Single and neighbouring side chains at a nanobody interface with a HEAT repeat protein

An aspartate on a target helix, contacted by both the framework and CDR3 of the starting nanobody, marked the binding site. The target was a HEAT repeat domain-containing protein from Planctomycetia. All structures and binding outcomes here came from computation, not experiment.

Target sequence: MNADSQKFISELPNLLRLLAVPTTTHTAPELWNRIDAFGWEECYPVLLGALESNDSDVKQLVLSVICYAADTHGNEFVQPFESVVLALLEDEDRLVRMSAVLAVESLRAFEPEFVAALRFIVGYDEPILASQALITLLELDIDRSVILELAPLFRK

Starting nanobody: QVKLQESGGGLVQPGESLTLSCAVSVRISSTWVMGWYRQAPGKQREMVASIRADGSANYLDSVKGRFTVSRDNTKNTVKLQMNSLKPEDTAIYYCNALKLLLRYTFDYWGQGTQVTVSS

Structure prediction before any mutation:
């Protein structure tokens, strides 16, 4: 890694904060293209740190980048982020939780832990998140009988 | 990996109908707003119709009542039914898929299919 490469890594956290105030359909694709061209393995610790931070806007940006990468390079390409996305389904910020629910669909995460986390959201989270979590369970091709079991758990 | 392929374009006479279809290479789901755009020679591309996961649709004023957009998420297809076609509907029609992730959206485009309504 040369000096220009180490400069990119050291400045990436600040770049994420600057870009997290979003406005275009190009933001996530362009950021991911720079990360991919540089080498995502070298960027992974920075992206993971951003997702583990307290910055809701940065978390939402990085989740969108992960979704874009999954769309263009396949779900297995972003598999290393699955555990942190699972944790973000329990984030204190409702916009982060909603972004994480939406990201589960792009990751096509069928693991029992994700299904369980989504079922918990259906039963106990705010109505908007519960509704989206139910939609996401349907789109993961979860058996309709399982979905019908969830409908009476908790509704207002 | 996301690919959009339009079909169903062609040459028709005024008043005739045509159905455009868009095959999407991935499951189209709640995070996708699907749409049709068109571009006539020398003009800017314009939105013709869009449809959300819940089935709600929006239309360009000049096509309301004549065009109907629909989506079939199990077949990963989006269709545009075009009735009562007029010469001014002549354009290349593009399928568009907009991924909605709250604040951070992005989209994908098909290559387009030509619709020509003879005058």
């Amino acid at each position: 890694m040369n000096a220009d490469s180490q400069k990119f890594i050291s400045e990436l956290p600040n770049l994420l904060r600057l870009l997290a105030v979003p406005t275009t359909t190009h933001t996530a694709p362009e950021l991911w293209n720079r990360i991919d061209a540089f080498g995502w393995e070298e960027c992974y610790p920075v992206l993971l740190g951003a997702l583990e931070s307290n910055d809701s806007d940065v978390k939402q940006l990085v989740l969108s980048v992960i979704c874009y990468a999954a769309d263009t390079h396949g779900n297995e390409f972003v598999q290393p982020f699955e555990s942190v996305v699972l944790a973000l389904l329990e984030d204190e910020d409702r916009l982060v939780r909603m972004s994480a629910v939406l990201a589960v669909e792009s990751l096509r995460a069928f693991e029992p832990e994700f299904v369980a986390a989504l079922r918990f959201i259906v039963g106990y989270d705010e109505p908007i998140l519960a509704s989206q979590a139910l939609i996401t369970l349907l789109e993961l091709d979860i058996d309709r009988s399982v979905i019908l079991e969830l409908a009476p758990l908790f509704r207002k | 990996q996301v690919k959009l392929q339009e079909s169903g374009g062609g040459l028709v006479q005024p008043g005739e109908s045509l159905t455009l279809s868009c095959a999407v290479s991935v499951r189209i789901s709640s995070t996708w707003v699907m749409g049709w755009y068109r571009q006539a020679p020398g003009k800017q591309r314009e939105m013709v119709a869009s449809i959300r996961a819940d089935g709600s649709a929006n239309y360009l004023d000049s096509v309301k009542g004549r065009f109907t957009v629909s989506r079939d998420n199990t077949k990963n297809t989006v269709k545009l039914q075009m009735n009562s076609l007029k010469p001014e509907d002549t354009a290349i029609y593009y399928c568009n898929a907009l991924k909605l992730l709250l604040r951070y959206t992005f989209d994908y485009w098909g290559q387009g299919t030509q619709v020509t309504v003879s005058s």

Numbering ran sequentially along each chain, not by an antibody scheme. Each round changed nanobody residues in the reference, the best design so far, and changes were discarded unless stated otherwise.

Round 1 combined R27K in CDR1 with R103W and Y104R in CDR3. R27 had touched target E139, R103 had formed a salt bridge with target D57, and Y104 had lain against target A20, P22, Q60, L61 and S64. In silico, affinity declined sharply relative to the reference. No reliable pose emerged, although losing the salt bridge and the ring together may have loosened CDR3.

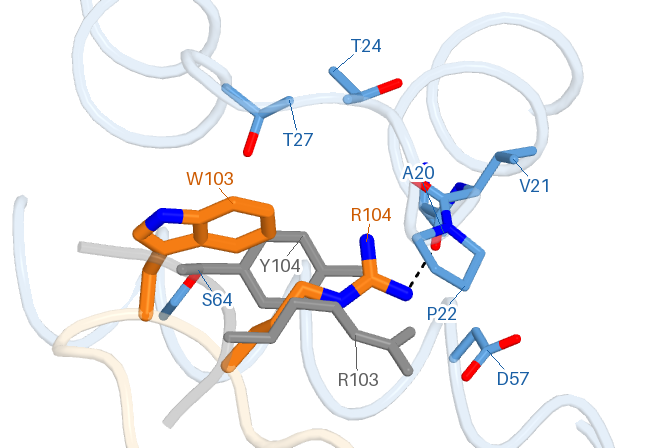
Y104R and R103W near target A20, P22 and D57, with old side chains gray, new ones orange and target residues blue. Throughout, dashed lines are the polar contacts of just the one model drawn; the text follows the consensus of the predictions, so the two can differ.

Round 2 introduced K99P and L102V in CDR3. K99 had paired with target D71, the site's aspartate, and hydrogen-bonded to target S106, while nanobody L102 had rested on target M98, S99 and L102. In predicted binding, this was a large step backward. The complex could not be modelled with confidence. Proline removes the charge and restricts the backbone, and valine shortens the hydrophobic reach, so either could have contributed.

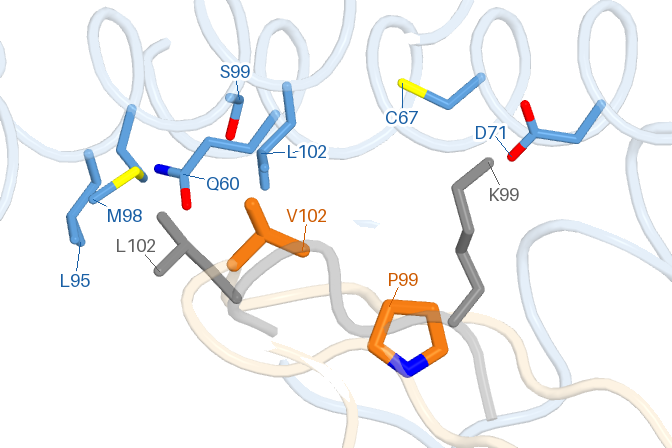
L102V and K99P near target D71, M98 and L102.

Round 3 made I28L and S30N in CDR1. I28 had no stable target contact, and S30 had hydrogen-bonded to target Q132 and E139. The pair produced no net change in predicted binding. L28 also lacked steady contact. N30 kept the Q132 bond and met target I135 but held E139 only through its backbone, apparently an even trade.

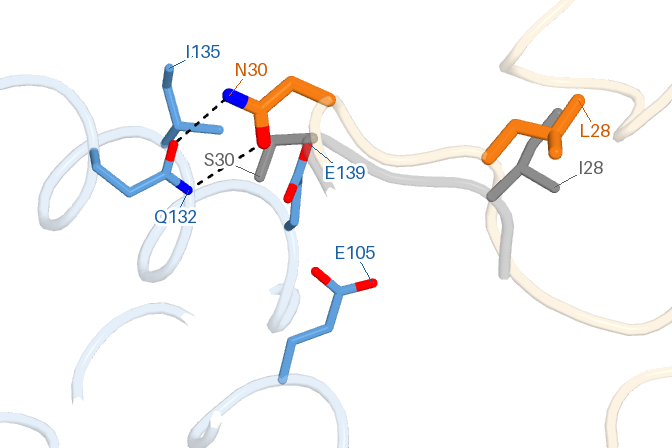
S30N and I28L near target Q132, I135 and E139.

Round 4 paired K99N with T105S in CDR3. K99 had supplied the salt bridge to target D71, whereas T105 had only grazed target T24 and T25. The model placed this variant far below the reference as a binder. Its pose was uncertain. A short, neutral asparagine cannot form that bridge, which was the likelier cause.

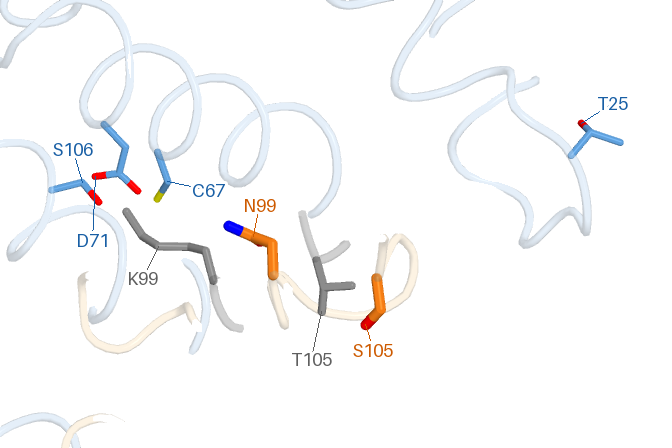
K99N and T105S near target T25, D71 and S106.

Round 5 tested S29H in CDR1 and Y104L. S29 had hydrogen-bonded to target E105, and Y104 to the backbone of target A20 and D57. The variant was predicted to bind much less strongly. With no dependable pose, crowding by histidine could not be distinguished from loss of the tyrosine contacts.

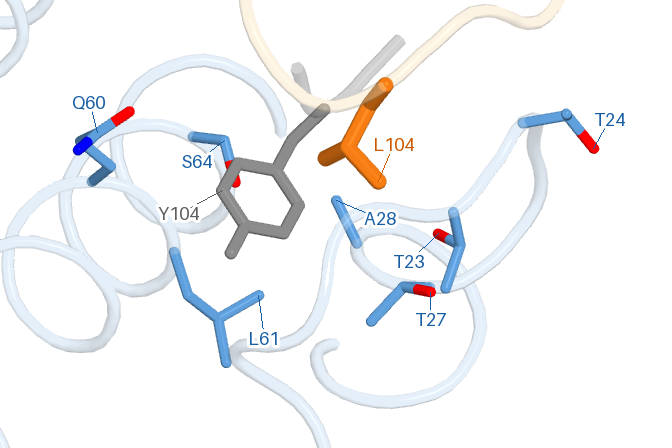
Y104L near target Q60, L61 and S64.

Round 6 brought together L101W and Y104T in CDR3. L101 had sat against target S64, C67 and L102, with Y104 on the other side of the nanobody's contact with S64. Carrying both, the nanobody was expected to be a far weaker binder. No convincing complex formed. Tryptophan may have been too large for the leucine's space, and threonine too short to reach its neighbours.

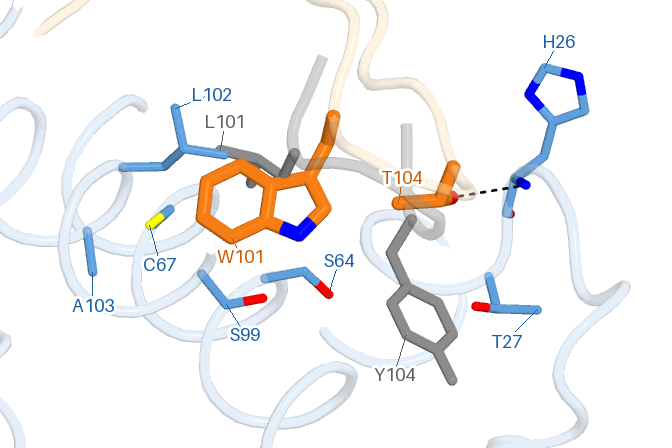
Y104T and L101W near target S64, C67 and L102.

Round 7 applied Y104F and F106M in CDR3. Y104 had bonded to the target backbone, and F106 had covered target A28, P29, C67 and Y68. Computed affinity was on par with the reference. F104 retained target Q60, L61 and S64, and M106 retained C67 and Y68. The tyrosine's hydrogen bonds thus seemed dispensable, though a new salt bridge from R27 to target E139 may have compensated.

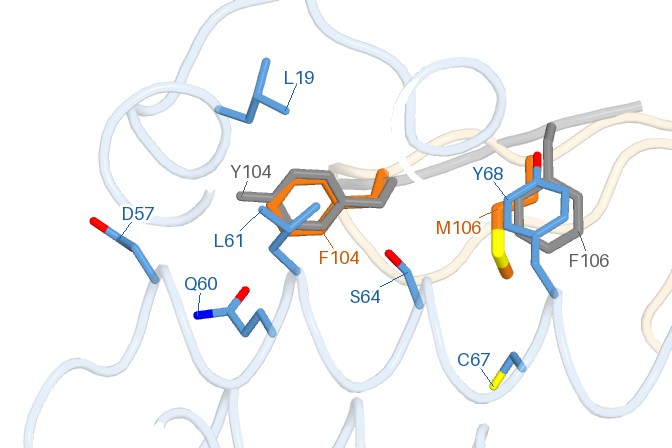
Y104F and F106M near target Q60, L61, C67 and Y68.

Round 8 changed three consecutive residues with Y104Q, T105S and F106Y. Y104 had occupied the surface around target L61, T105 had made little contact, and F106 had packed without hydrogen bonds. In predicted binding, this was a large improvement, and the variant became the reference. Q104 bonded to target T27 and the backbone of T27 and A28, and the S105 backbone bonded to target H26. Y106 kept much of the ring packing and added bonds to target D71 and the backbone of C67 and Y68. This polar network plausibly explained the gain, but no change was isolated.

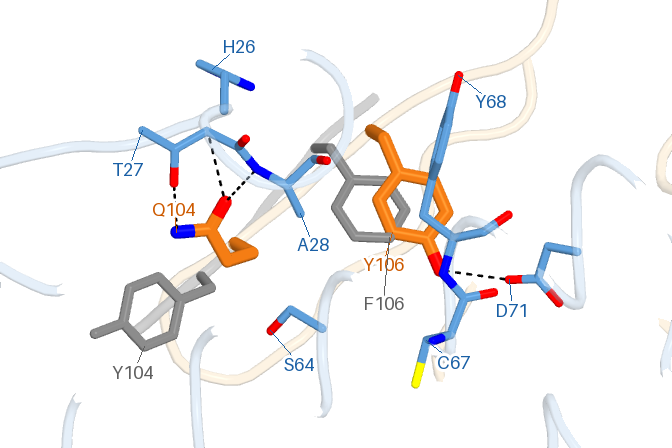
Y104Q and F106Y near target T27, A28, Y68 and D71.

Round 9 examined T31Y in CDR1 and L101V. T31 had hydrogen-bonded to target E105, and L101 had touched target S64 and C67. The pair produced a large loss in predicted binding. No pose was trustworthy. Tyrosine may have crowded the interface, or valine may have left a gap.

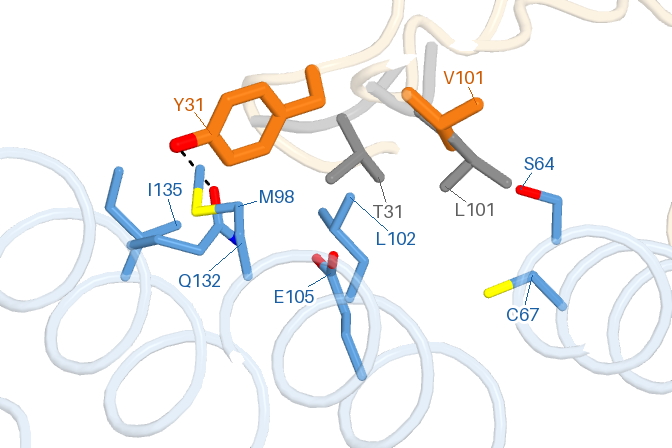
T31Y and L101V near target S64, C67 and E105.

Round 10 repeated I28L and S30N on the current reference, where I28 again had no steady partner and S30 bonded to target E139. The model put the variant above the reference, and both changes were kept. N30 bonded to target Q132 and lay against I135, while L28 made no lasting contact. Similar contacts had brought no gain in round 3, so the benefit may have depended on the altered CDR3.

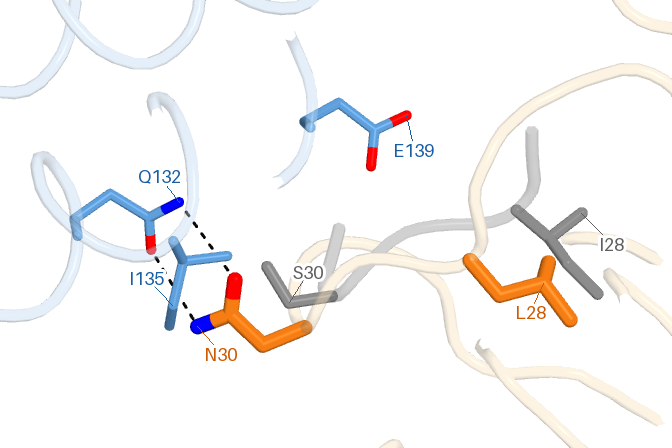
S30N and I28L near target Q132, I135 and E139.

Round 11 combined L102M, Q104T and Y106F. Nanobody L102 had touched target L95 and M98, Q104 had bonded to target T27 and A28, and Y106 to target C67, Y68 and D71. The variant was predicted to bind much less strongly. M102 still met target M98, but T104 only brushed target S64, and F106 packed without hydrogen bonds. Losing both sets of polar contacts was the probable cause.

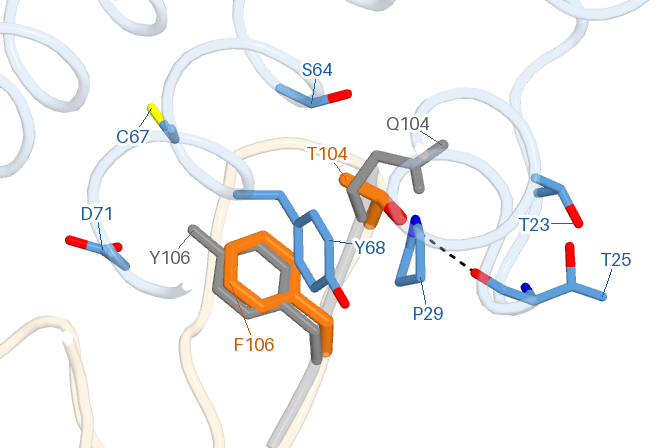
Y106F and Q104T near target S64, C67, Y68 and D71.

Round 12 introduced L28V, L101F and L102S. L28 had no steady partner, L101 had touched target S64, C67 and L102, and nanobody L102 had covered target L95 and M98. The result was expected to be a much weaker binder. V28 remained without contact, F101 additionally reached target L63 and S99, and S102 traded its hydrophobic contacts for a bond to target Q60. Q104 lost its bonds to the target T27 and A28 backbone, suggesting that the loop had shifted.

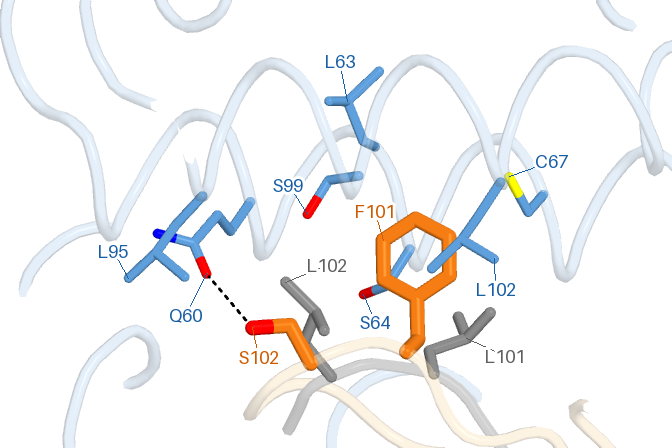
L101F and L102S near target Q60, C67, L95 and L102.

Round 13 made K99R and Y108M in CDR3. K99 had engaged target D71 and S106, and Y108 had lain on target D71 and T72, bonding to the latter. In silico, affinity improved, and this variant became the reference. R99 bridged both target D71 and E105, kept S106 and bonded to the backbone of target L102. M108 preserved the packing without the hydrogen bond. Arginine's broad charged group probably suited the two carboxylates, although its share of the gain was not separated.

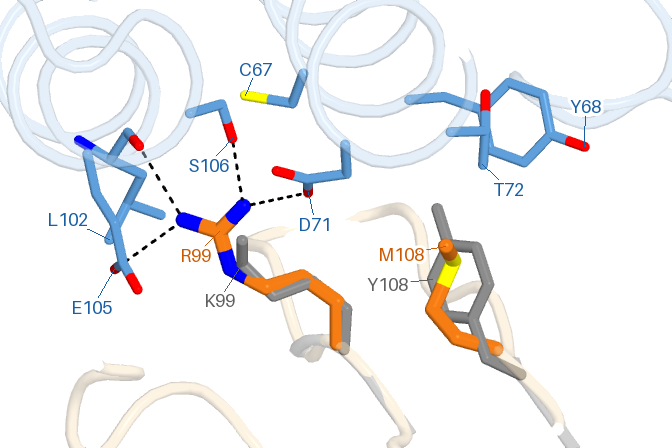
K99R and Y108M near target D71, T72, E105 and S106.

Round 14 paired R27Y with Y106F. R27 had bonded to target R108 and E139 through backbone atoms and touched L140 and D141, while Y106 had bonded around target D71. In predicted binding, this was a step backward. Y27 packed against target E139 and I142, and F106 stayed on target C67 and Y68. Neither formed hydrogen bonds, which likely accounted for the decline.

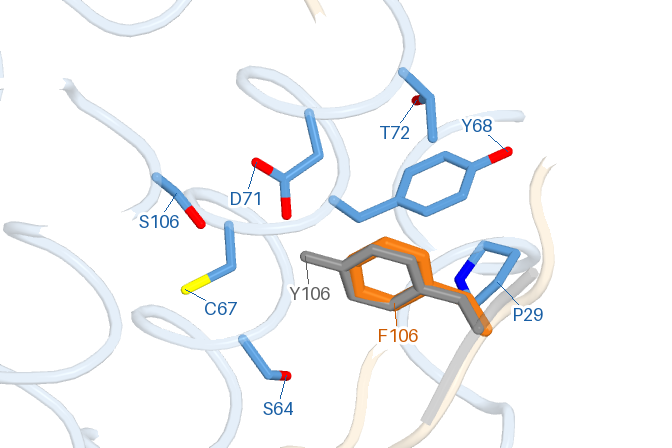
Y106F near target C67, Y68 and D71.

Round 15 tested V26F in CDR1 and Q104R. V26 had touched target R108, and Q104 had rested on target T27, A28 and S64. The pair produced a large loss in predicted binding. F26 made no stable contact, and R104 moved to bond with the backbone of target L19, A20 and D57. These bonds apparently did not offset leaving T27 and A28 and losing contact with R108.

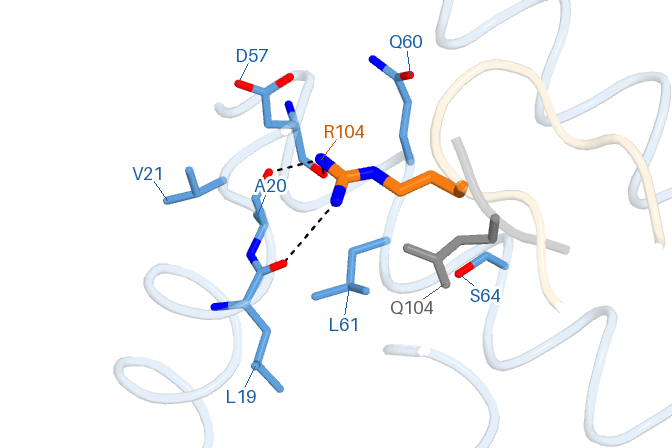
Q104R near target L19, A20 and D57.

Round 16 applied L101E and Y106F. Both old residues had touched target C67, with L101 also against target L102 and Y106 bonded to target D71. The model placed the variant far below the reference. It had no credible pose. Burying a negative charge at a largely nonpolar spot was probably costly, on top of losing the hydroxyl.

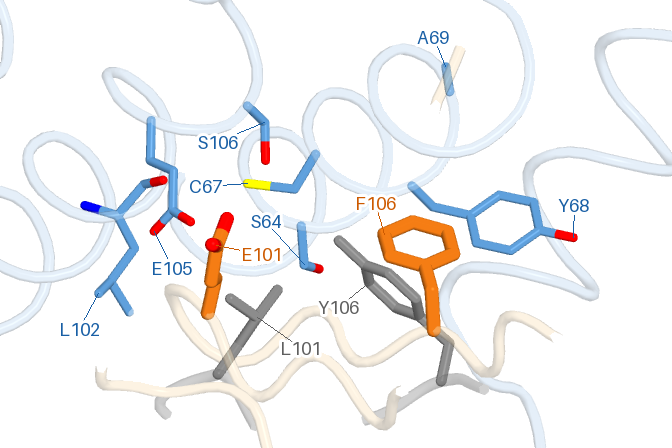
Y106F and L101E, laid onto the reference pose, near target C67, Y68 and L102.

Round 17 combined R99Y and Q104L. R99 had bridged target D71 and E105, and Q104 had bonded to the target A28 backbone. The variant was predicted to bind much less strongly. The complex was not confidently placed. As with proline and asparagine, position 99 lacked a positive charge to answer the acidic patch.

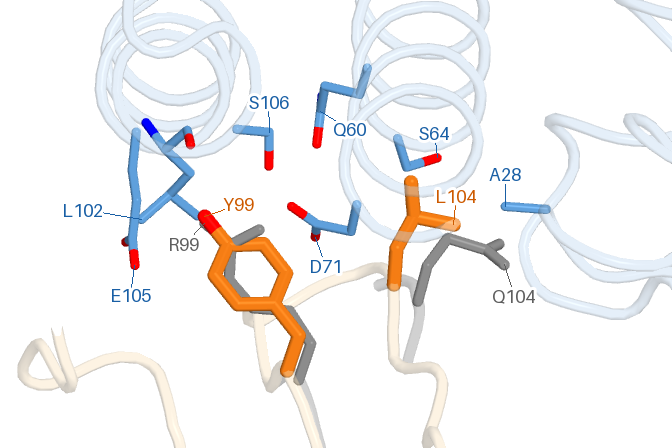
R99Y and Q104L, laid onto the reference pose, near target A28, D71 and E105.

Round 18 made N30S and Q104L. N30 had contacted target Q132, I135 and E139, and Q104 had bonded to target A28. The nanobody was expected to be a far weaker binder. S30 scarcely reached I135, and L104 packed against target H26, T27, A28, L61 and S64 without a hydrogen bond. Wider packing seemingly could not replace the two amides.

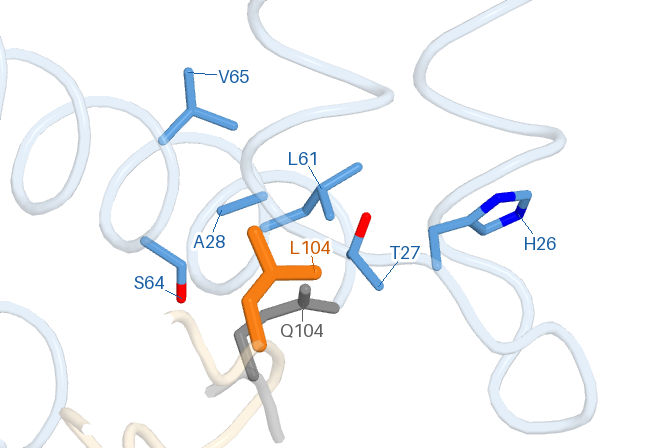
Q104L near target T27, A28, L61 and S64.

The best design came from round 13 and carried I28L, S30N, K99R, Y104Q, T105S, F106Y and Y108M. It was predicted to bind far better than the start, with a confidently modelled interface.

Final nanobody: QVKLQESGGGLVQPGESLTLSCAVSVRLSNTWVMGWYRQAPGKQREMVASIRADGSANYLDSVKGRFTVSRDNTKNTVKLQMNSLKPEDTAIYYCNALRLLLRQSYDMWGQGTQVTVSS

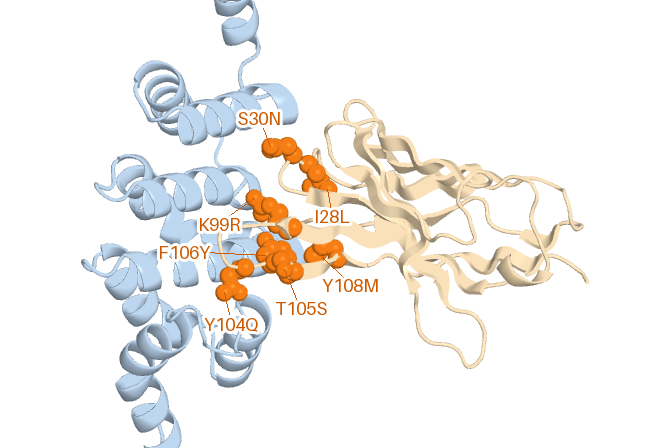
The final complex, with the target pale blue, the nanobody pale orange and side chains that differ from the start as orange spheres.

For this target, the predictions favored a positive residue at nanobody position 99, with arginine spanning target D71 and E105. They favored leucines at 101 and 102 against the surface formed by target C67, L95, M98 and L102, glutamine at 104 beside target T27 and A28, and tyrosine at 106 bonding around D71. In CDR1, the preferred design held R27 near target E139 and N30 against target Q132 and I135, while methionine sufficed at CDR3 position 108. Variants that neutralized 99, resized or charged 101, put leucine, threonine or arginine at 104, or removed the hydroxyl at 106 all fared worse. Because changes always came in groups, these preferences remained inferences.